The surface this nanobody covers on its target, a bacterial DUF882 domain-containing protein, consists mainly of a short helix and a neighbouring loop, with aromatic, polar and charged side chains close together.

Target sequence: MELFDAEKICRRNFLKICLFGGAAMALPVDALAKAVKKKTSREKILTLYNPNTGEYLKDIAFWKNGSYLTPEIKEINRFCRDFRNDEVTSIDKKLLDMLYDIHQKFPSKNSKIILVSAYRSPETNTFLRKTGHRVAKRSYHMEGKAFDVRIEGVSLANLRKVALRYGRGGVGYYPRSGFVHIDTGPVRSW

Starting nanobody: QVKLQQSGGGLVQPGGSLRLSCAASESISNLVIMGWYRQAPGNQRELVATIFSDGSTKYADSVKGRFTISRDNAKNTVYLQMNNLEPGDTAVYYCNLLKLLSPGDWKRYWGQGTQVTVSS

Predicted starting complex, target first:
């Protein structure tokens, strides 16, 4: 058993010291185990709504105790599919972490995240470019590395501010369209 | 408002064929994506086939090679040719039109639904 700050110290001598000389007699083993267990018993949970499909993922845990959860990641990948042709891609796990970390900065940590746009297939991107809209030939949406989101009960201005402060990718502000763009590309904003 | 009028469907034996039609009340030449969805009892509605205004298509794996989506712009109509039908194809089939109104702003329209039943 290798616990607490003494994980390093106790790794060599912890069981012997803790058992031997009462070196940890002021620290009951049960209390230390609970502290370690509590500290490592973490989940990253999202509640997502997709207005383009009407689909809802409530309390989906995609990461637990240091590991990404493959079944839940697959479910999120399908949820984030291009709603126009059902094409699925692997969503960048760093993007999921980013969305989670940004969401946790707000008081309503379990509030619904409105996923306005996620994966954009090459077919959809080609279609959009043909419609006269100014659409980049390549986009982080096409790589599963971007989300357009809003958060229930959070103003777009505040969401933008927190995303900018997070500072781990691109942040785009689209108040007329009702969302903030985040991606795992270079740090930049617009 | 776009209206979608479906026709076709019915009861067929396994291995049989049906053709579904969906006529739109406006042009389908630009700014639209047409598709067919289906919903069996107790299941979510699922995409069967889609066709973009440039003619590119996408099929669900379960129907690839058996179903063909096509369009006739002059009649503002999309078709679903369903061959070698299986009992698992039994569902209500819905025509879908997805219209781009502005960047990031899509409007979805549904047909009334058409029952397809495959049973011996």

The helix includes target residues E123 to T131, and the loop runs from F83 to E87. Numbering is sequential along each chain and follows no antibody scheme. All structures and binding changes here are computational predictions, not experimental observations. Each candidate is made from and compared with the parent sequence, the best design so far, and every swap is in the binder.

## Candidate 1

What happens with D54N+R108E, in CDR2 and CDR3?

Result: Predicted binding is far weaker. In the parent sequence, D54 forms a salt bridge with target K130, and R108 hydrogen-bonds to the backbone of target F83. Asparagine lacks the charge for the first interaction and glutamate cannot donate the second. Either loss could matter, but the candidate has no reliable modelled placement to check.

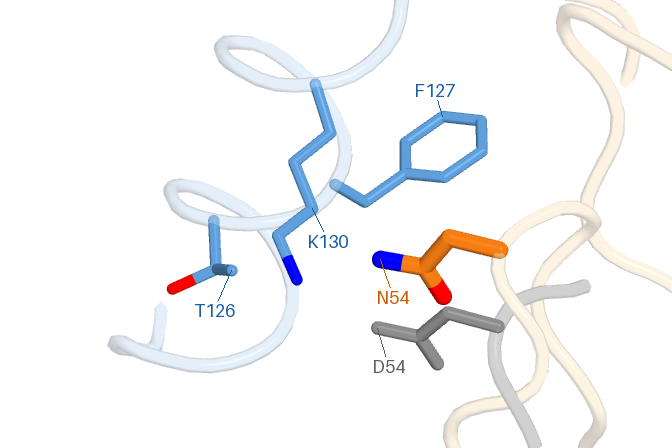
D54N beside target T126, F127 and K130, with the old side chain gray, the new one orange and target residues blue. Only one of the repeated predictions is pictured each time, with dashes for its possible hydrogen bonds; the text counts only contacts that most of the models share.

## Candidate 2

How does I33L, in CDR1, fare?

Result: It underperforms in silico. Both isomers lie against target R84 and F127, so the contacts do not explain the drop. Isoleucine branches closer to the backbone, and that shape may fit this spot better.

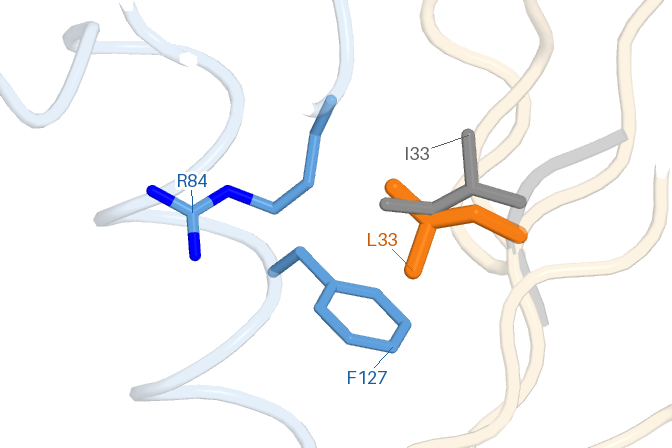
I33L with target R84 and F127.

## Candidate 3

What does F52G+L98R, in CDR2 and CDR3, do?

Result: The pair is predicted to impair binding severely. Binder F52 originally spans target N85, E123, T124 and F127, while L98 rests against target F83 and R84. Glycine removes the ring, and arginine may put a positive charge near R84. No trustworthy complex emerges, so both explanations remain conjecture.

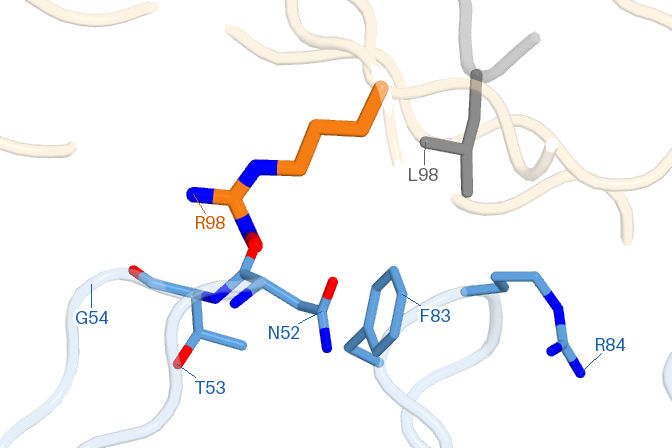
L98R among target N52, T53, G54, F83 and R84.

## Candidate 4

What follows from W106Y in CDR3?

Result: The modelled interface deteriorates sharply. Tryptophan reaches from F83 and R84 in the target loop to F127 and L128 in the helix. Tyrosine keeps the loop contacts and hydrogen-bonds to R84, but loses the helix. The polar bond appears to be a poor exchange for that hydrophobic contact.

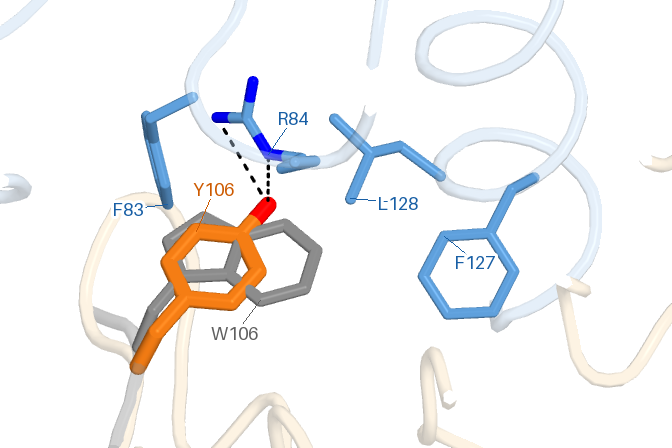
W106Y with target F83, R84, F127 and L128.

## Candidate 5

How does the CDR2 swap F52N compare?

Result: Predicted binding is essentially unchanged, and the parent sequence stays. Asparagine keeps target F127 but gives up N85, E123 and T124. Binder T50 also leaves target N85, while binder D54 settles against target K130. Despite its broad contacts, the ring at position 52 seems dispensable here.

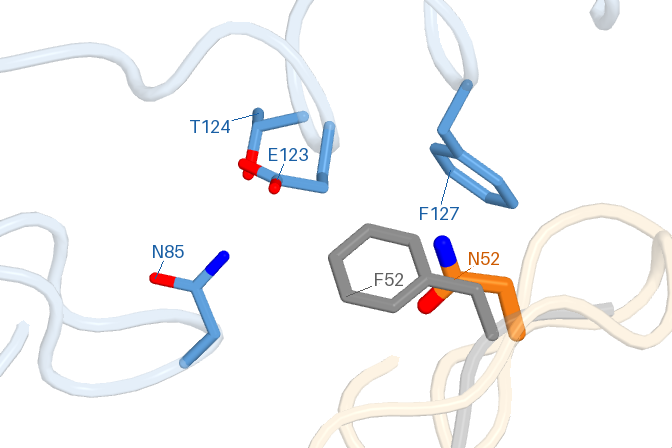
F52N near target N85, E123, T124 and F127.

## Candidate 6

What is the effect of I33Y in CDR1?

Result: Predicted binding is greatly reduced. Isoleucine sits against target R84 and F127, whereas the tyrosine variant cannot be placed with confidence. Together with I33L, this suggests a space sensitive to both shape and size.

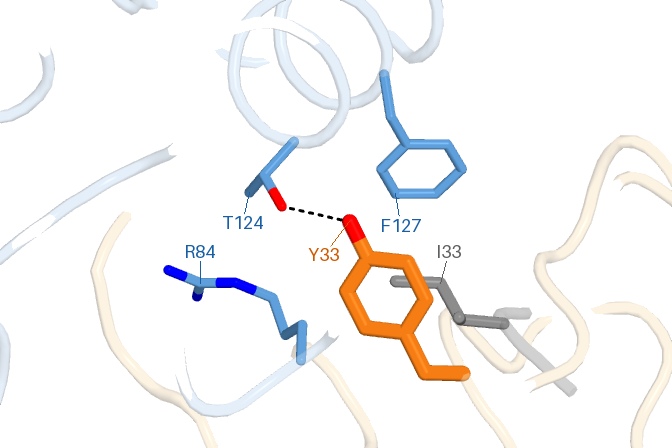
I33Y beside target R84, T124 and F127.

## Candidate 7

How does D105M, in CDR3, perform?

Result: It is predicted to improve binding and becomes the parent sequence. Aspartate has no stable target contact, and methionine only grazes target N52. Its neighbours gain more: the backbones of binder G104 and W106 hydrogen-bond to that asparagine, and W106 also leans against it, although binder T50 loses target N85. Replacing the charge with a flexible, nonpolar side chain may let CDR3 settle closer.

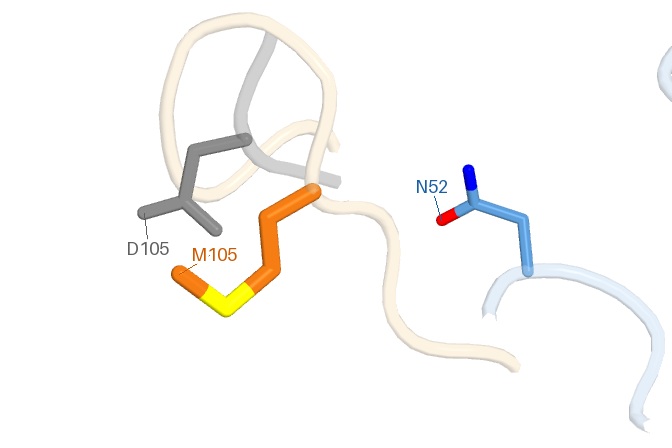
D105M next to target N52.

## Candidate 8

What does W106Y do alongside M105?

Result: Predicted binding is weaker. Tyrosine again keeps target F83 and R84 and hydrogen-bonds to R84, but gives up tryptophan's contacts with N52, F127 and L128. Binder L100 picks up target L128, while binder R108 loses its bond to target F83. As before, the hydroxyl may draw the ring away from the helix.

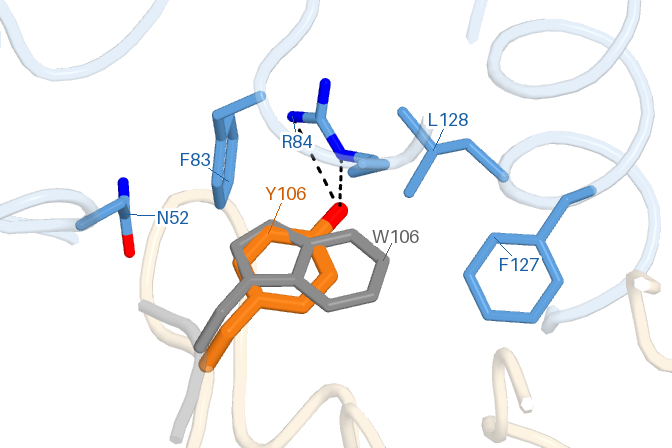
W106Y with target N52, F83, R84, F127 and L128.

## Candidate 9

What comes of F52I in CDR2?

Result: The modelled interface deteriorates. Isoleucine retains target F127 but not E123 or T124. Binder L100 gains target L128, yet binder G104 and W106 lose their hold on target N52. Since asparagine was tolerated earlier with equally limited reach, the disturbance in CDR3 may matter more than the missing ring.

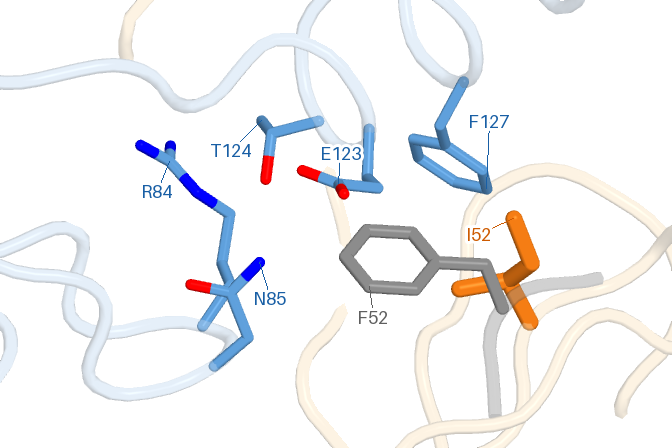
F52I near target R84, N85, E123, T124 and F127.

## Candidate 10

How does L31K, in CDR1, fare?

Result: It outperforms the parent sequence in silico and replaces it. Lysine touches target T131 just as leucine does, and binder T50 regains target N85. The contacts offer little explanation, though lysine's carbon chain can lie against threonine while its charged tip plausibly stays in water.

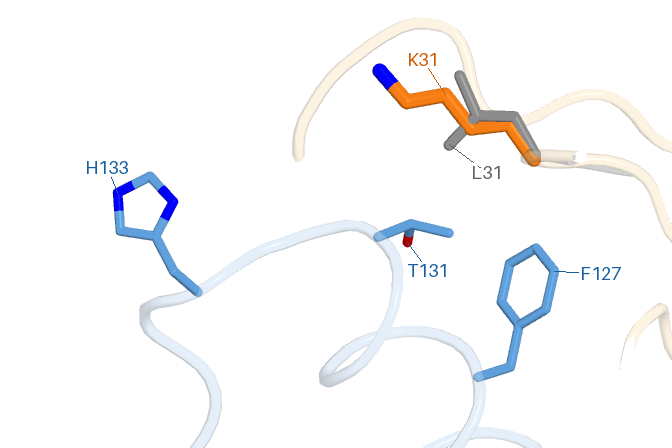
L31K with target F127, T131 and H133.

## Candidate 11

What happens with K99R in CDR3?

Result: Predicted binding stays about the same, and the swap is not kept. Neither side chain makes lasting contact with the target, and both are positively charged, so the interface probably registers little difference.

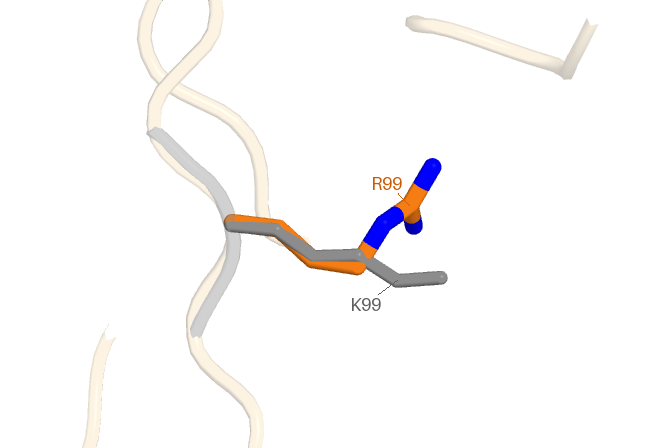
K99R, with no target residue near enough to be drawn.

## Candidate 12

What does P103N do in CDR3?

Result: Predicted binding is reduced. Proline skims target S177 and F179, and asparagine only S177. Binder M105 gains target P51, but binder T50 and F52 lose target N85, and L100 loses target F127. Proline restricts the backbone, so its value may lie in shaping CDR3.

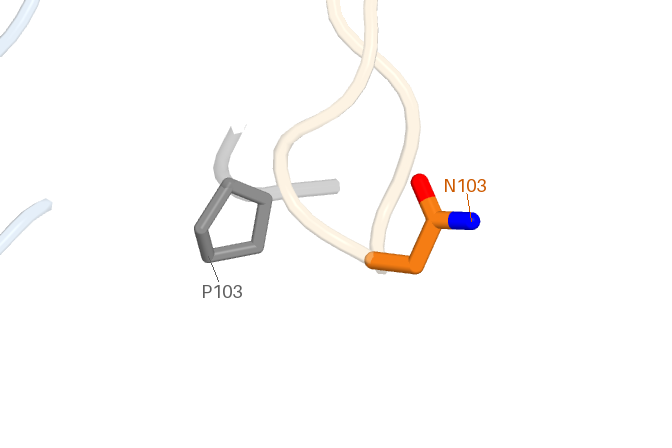
P103N, with the old binder overlaid on the new pose and no target residue near enough to be drawn.

## Candidate 13

How does F52D+R108F, in CDR2 and CDR3, compare?

Result: The combination underperforms in silico. Aspartate at 52 keeps only target F127, losing N85, E123 and T124. At 108, the hydrogen bond to target F83 gives way to ring contacts with target N52, T53 and F83. Binder T50 also loses target N85, and G104 its bond to target N52. A negative charge near target E123 could be unfavorable, but neither swap can be blamed alone.

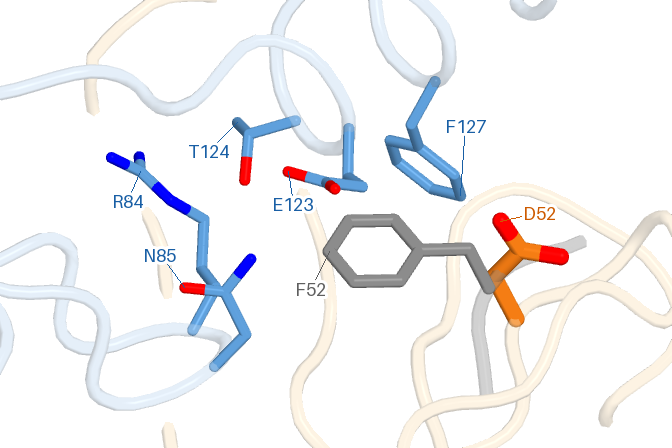
F52D near target R84, N85, E123, T124 and F127.

## Candidate 14

What follows from F52Y+W106F, in CDR2 and CDR3?

Result: Predicted binding is stronger, and both swaps enter the parent sequence. Y52 keeps its ring against target E123, T124 and F127 and adds hydrogen bonds to N85 and T124, so its hydroxyl seems to link loop and helix. F106 retains target F83, R84 and F127 and the backbone bond to target N52, though its ring no longer meets N52 or L128.

Elsewhere, binder K58 gains a salt bridge to target E123 and M105 reaches target P51, while R108 loses its bond to target F83. Neither swap is tested alone, so the credit belongs to the pair.

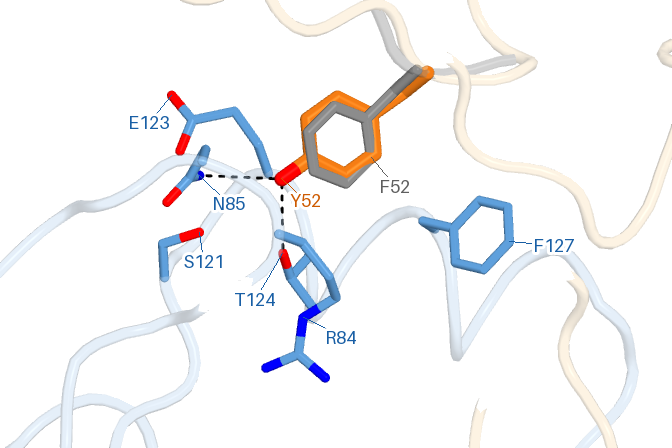
F52Y with target R84, N85, S121, E123, T124 and F127.

## Candidate 15

What is the effect of Y52D+S56H, both in CDR2?

Result: These swaps are predicted to impair binding heavily. Aspartate loses tyrosine's hydrogen bonds and touches only target F127. Histidine lacks even serine's faint contact with target E123. Binder T50 loses target R84 and N85, and K58 no longer lies against E123, although R108 recovers its bond to target F83. An acid near E123 is again suspect, but the histidine may contribute.

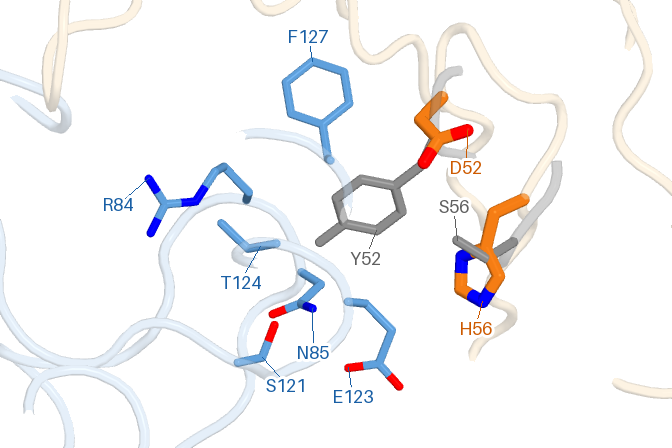
Y52D+S56H near target R84, N85, S121, E123, T124 and F127.

## Candidate 16

How does Y52F+F106Y, in CDR2 and CDR3, perform?

Result: Predicted binding is much weaker. The pair effectively moves a hydroxyl between rings. Binder F52 keeps target T124 and F127 but loses E123 and the hydrogen bonds. Y106 once more bonds to target R84 and leaves F127. Binder K58's salt bridge to target E123 and M105's contact with target P51 also disappear. The hydroxyl seems better suited to 52 than 106, although the effects are not separated.

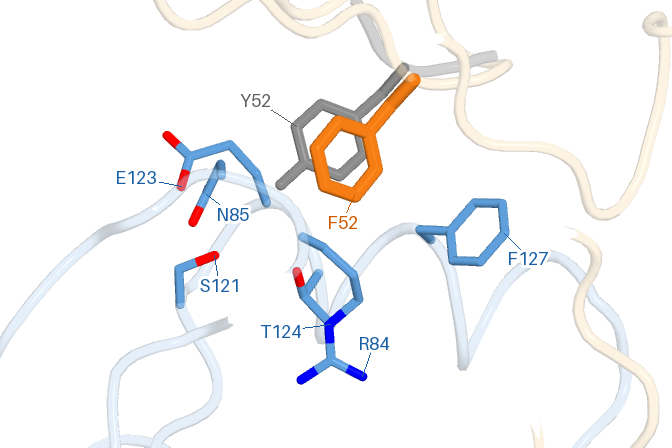
Y52F with target R84, N85, S121, E123, T124 and F127.

## The final design

The best design is candidate 14, carrying L31K+F52Y+D105M+W106F. Its interface is modelled with confidence, and its predicted binding is far stronger than the starting nanobody's.

Final sequence: QVKLQQSGGGLVQPGGSLRLSCAASESISNKVIMGWYRQAPGNQRELVATIYSDGSTKYADSVKGRFTISRDNAKNTVYLQMNNLEPGDTAVYYCNLLKLLSPGMFKRYWGQGTQVTVSS

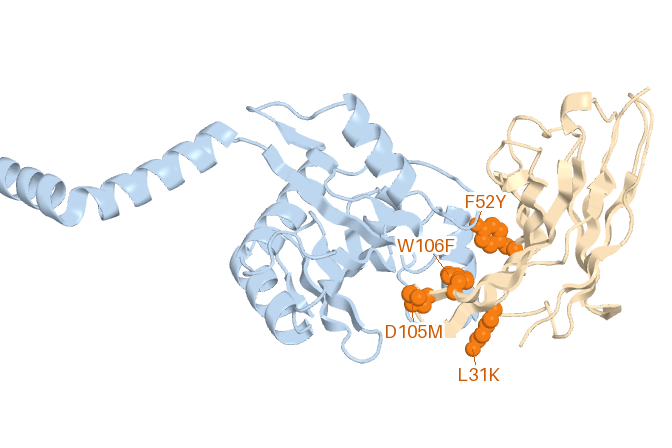
The final complex, with the target pale blue, the binder pale orange and side chains that differ from the start as orange spheres.

## What this target wants

The predictions favor a hydrophobic core around target F83, R84 and F127, supplied by binder I33, L98, L100 and a nonpolar ring at 106. That ring can be tryptophan or, alongside Y52, phenylalanine. Tyrosine at 52 adds hydrogen bonds to target N85 and T124.

Around this core, the favored design pairs binder D54 with target K130 and binder K58 with target E87 and E123, while L47 and T50 cover the target loop. The predictions also prefer lysine at 31, proline at 103 and methionine at 105, with the CDR3 backbone bonded to target N52.

They disfavor leucine or tyrosine at 33, isoleucine at 52, asparagine at 103 and tyrosine at 106. Aspartate at 52, F52G+L98R and D54N+R108E also look best avoided, though that evidence comes only from paired swaps.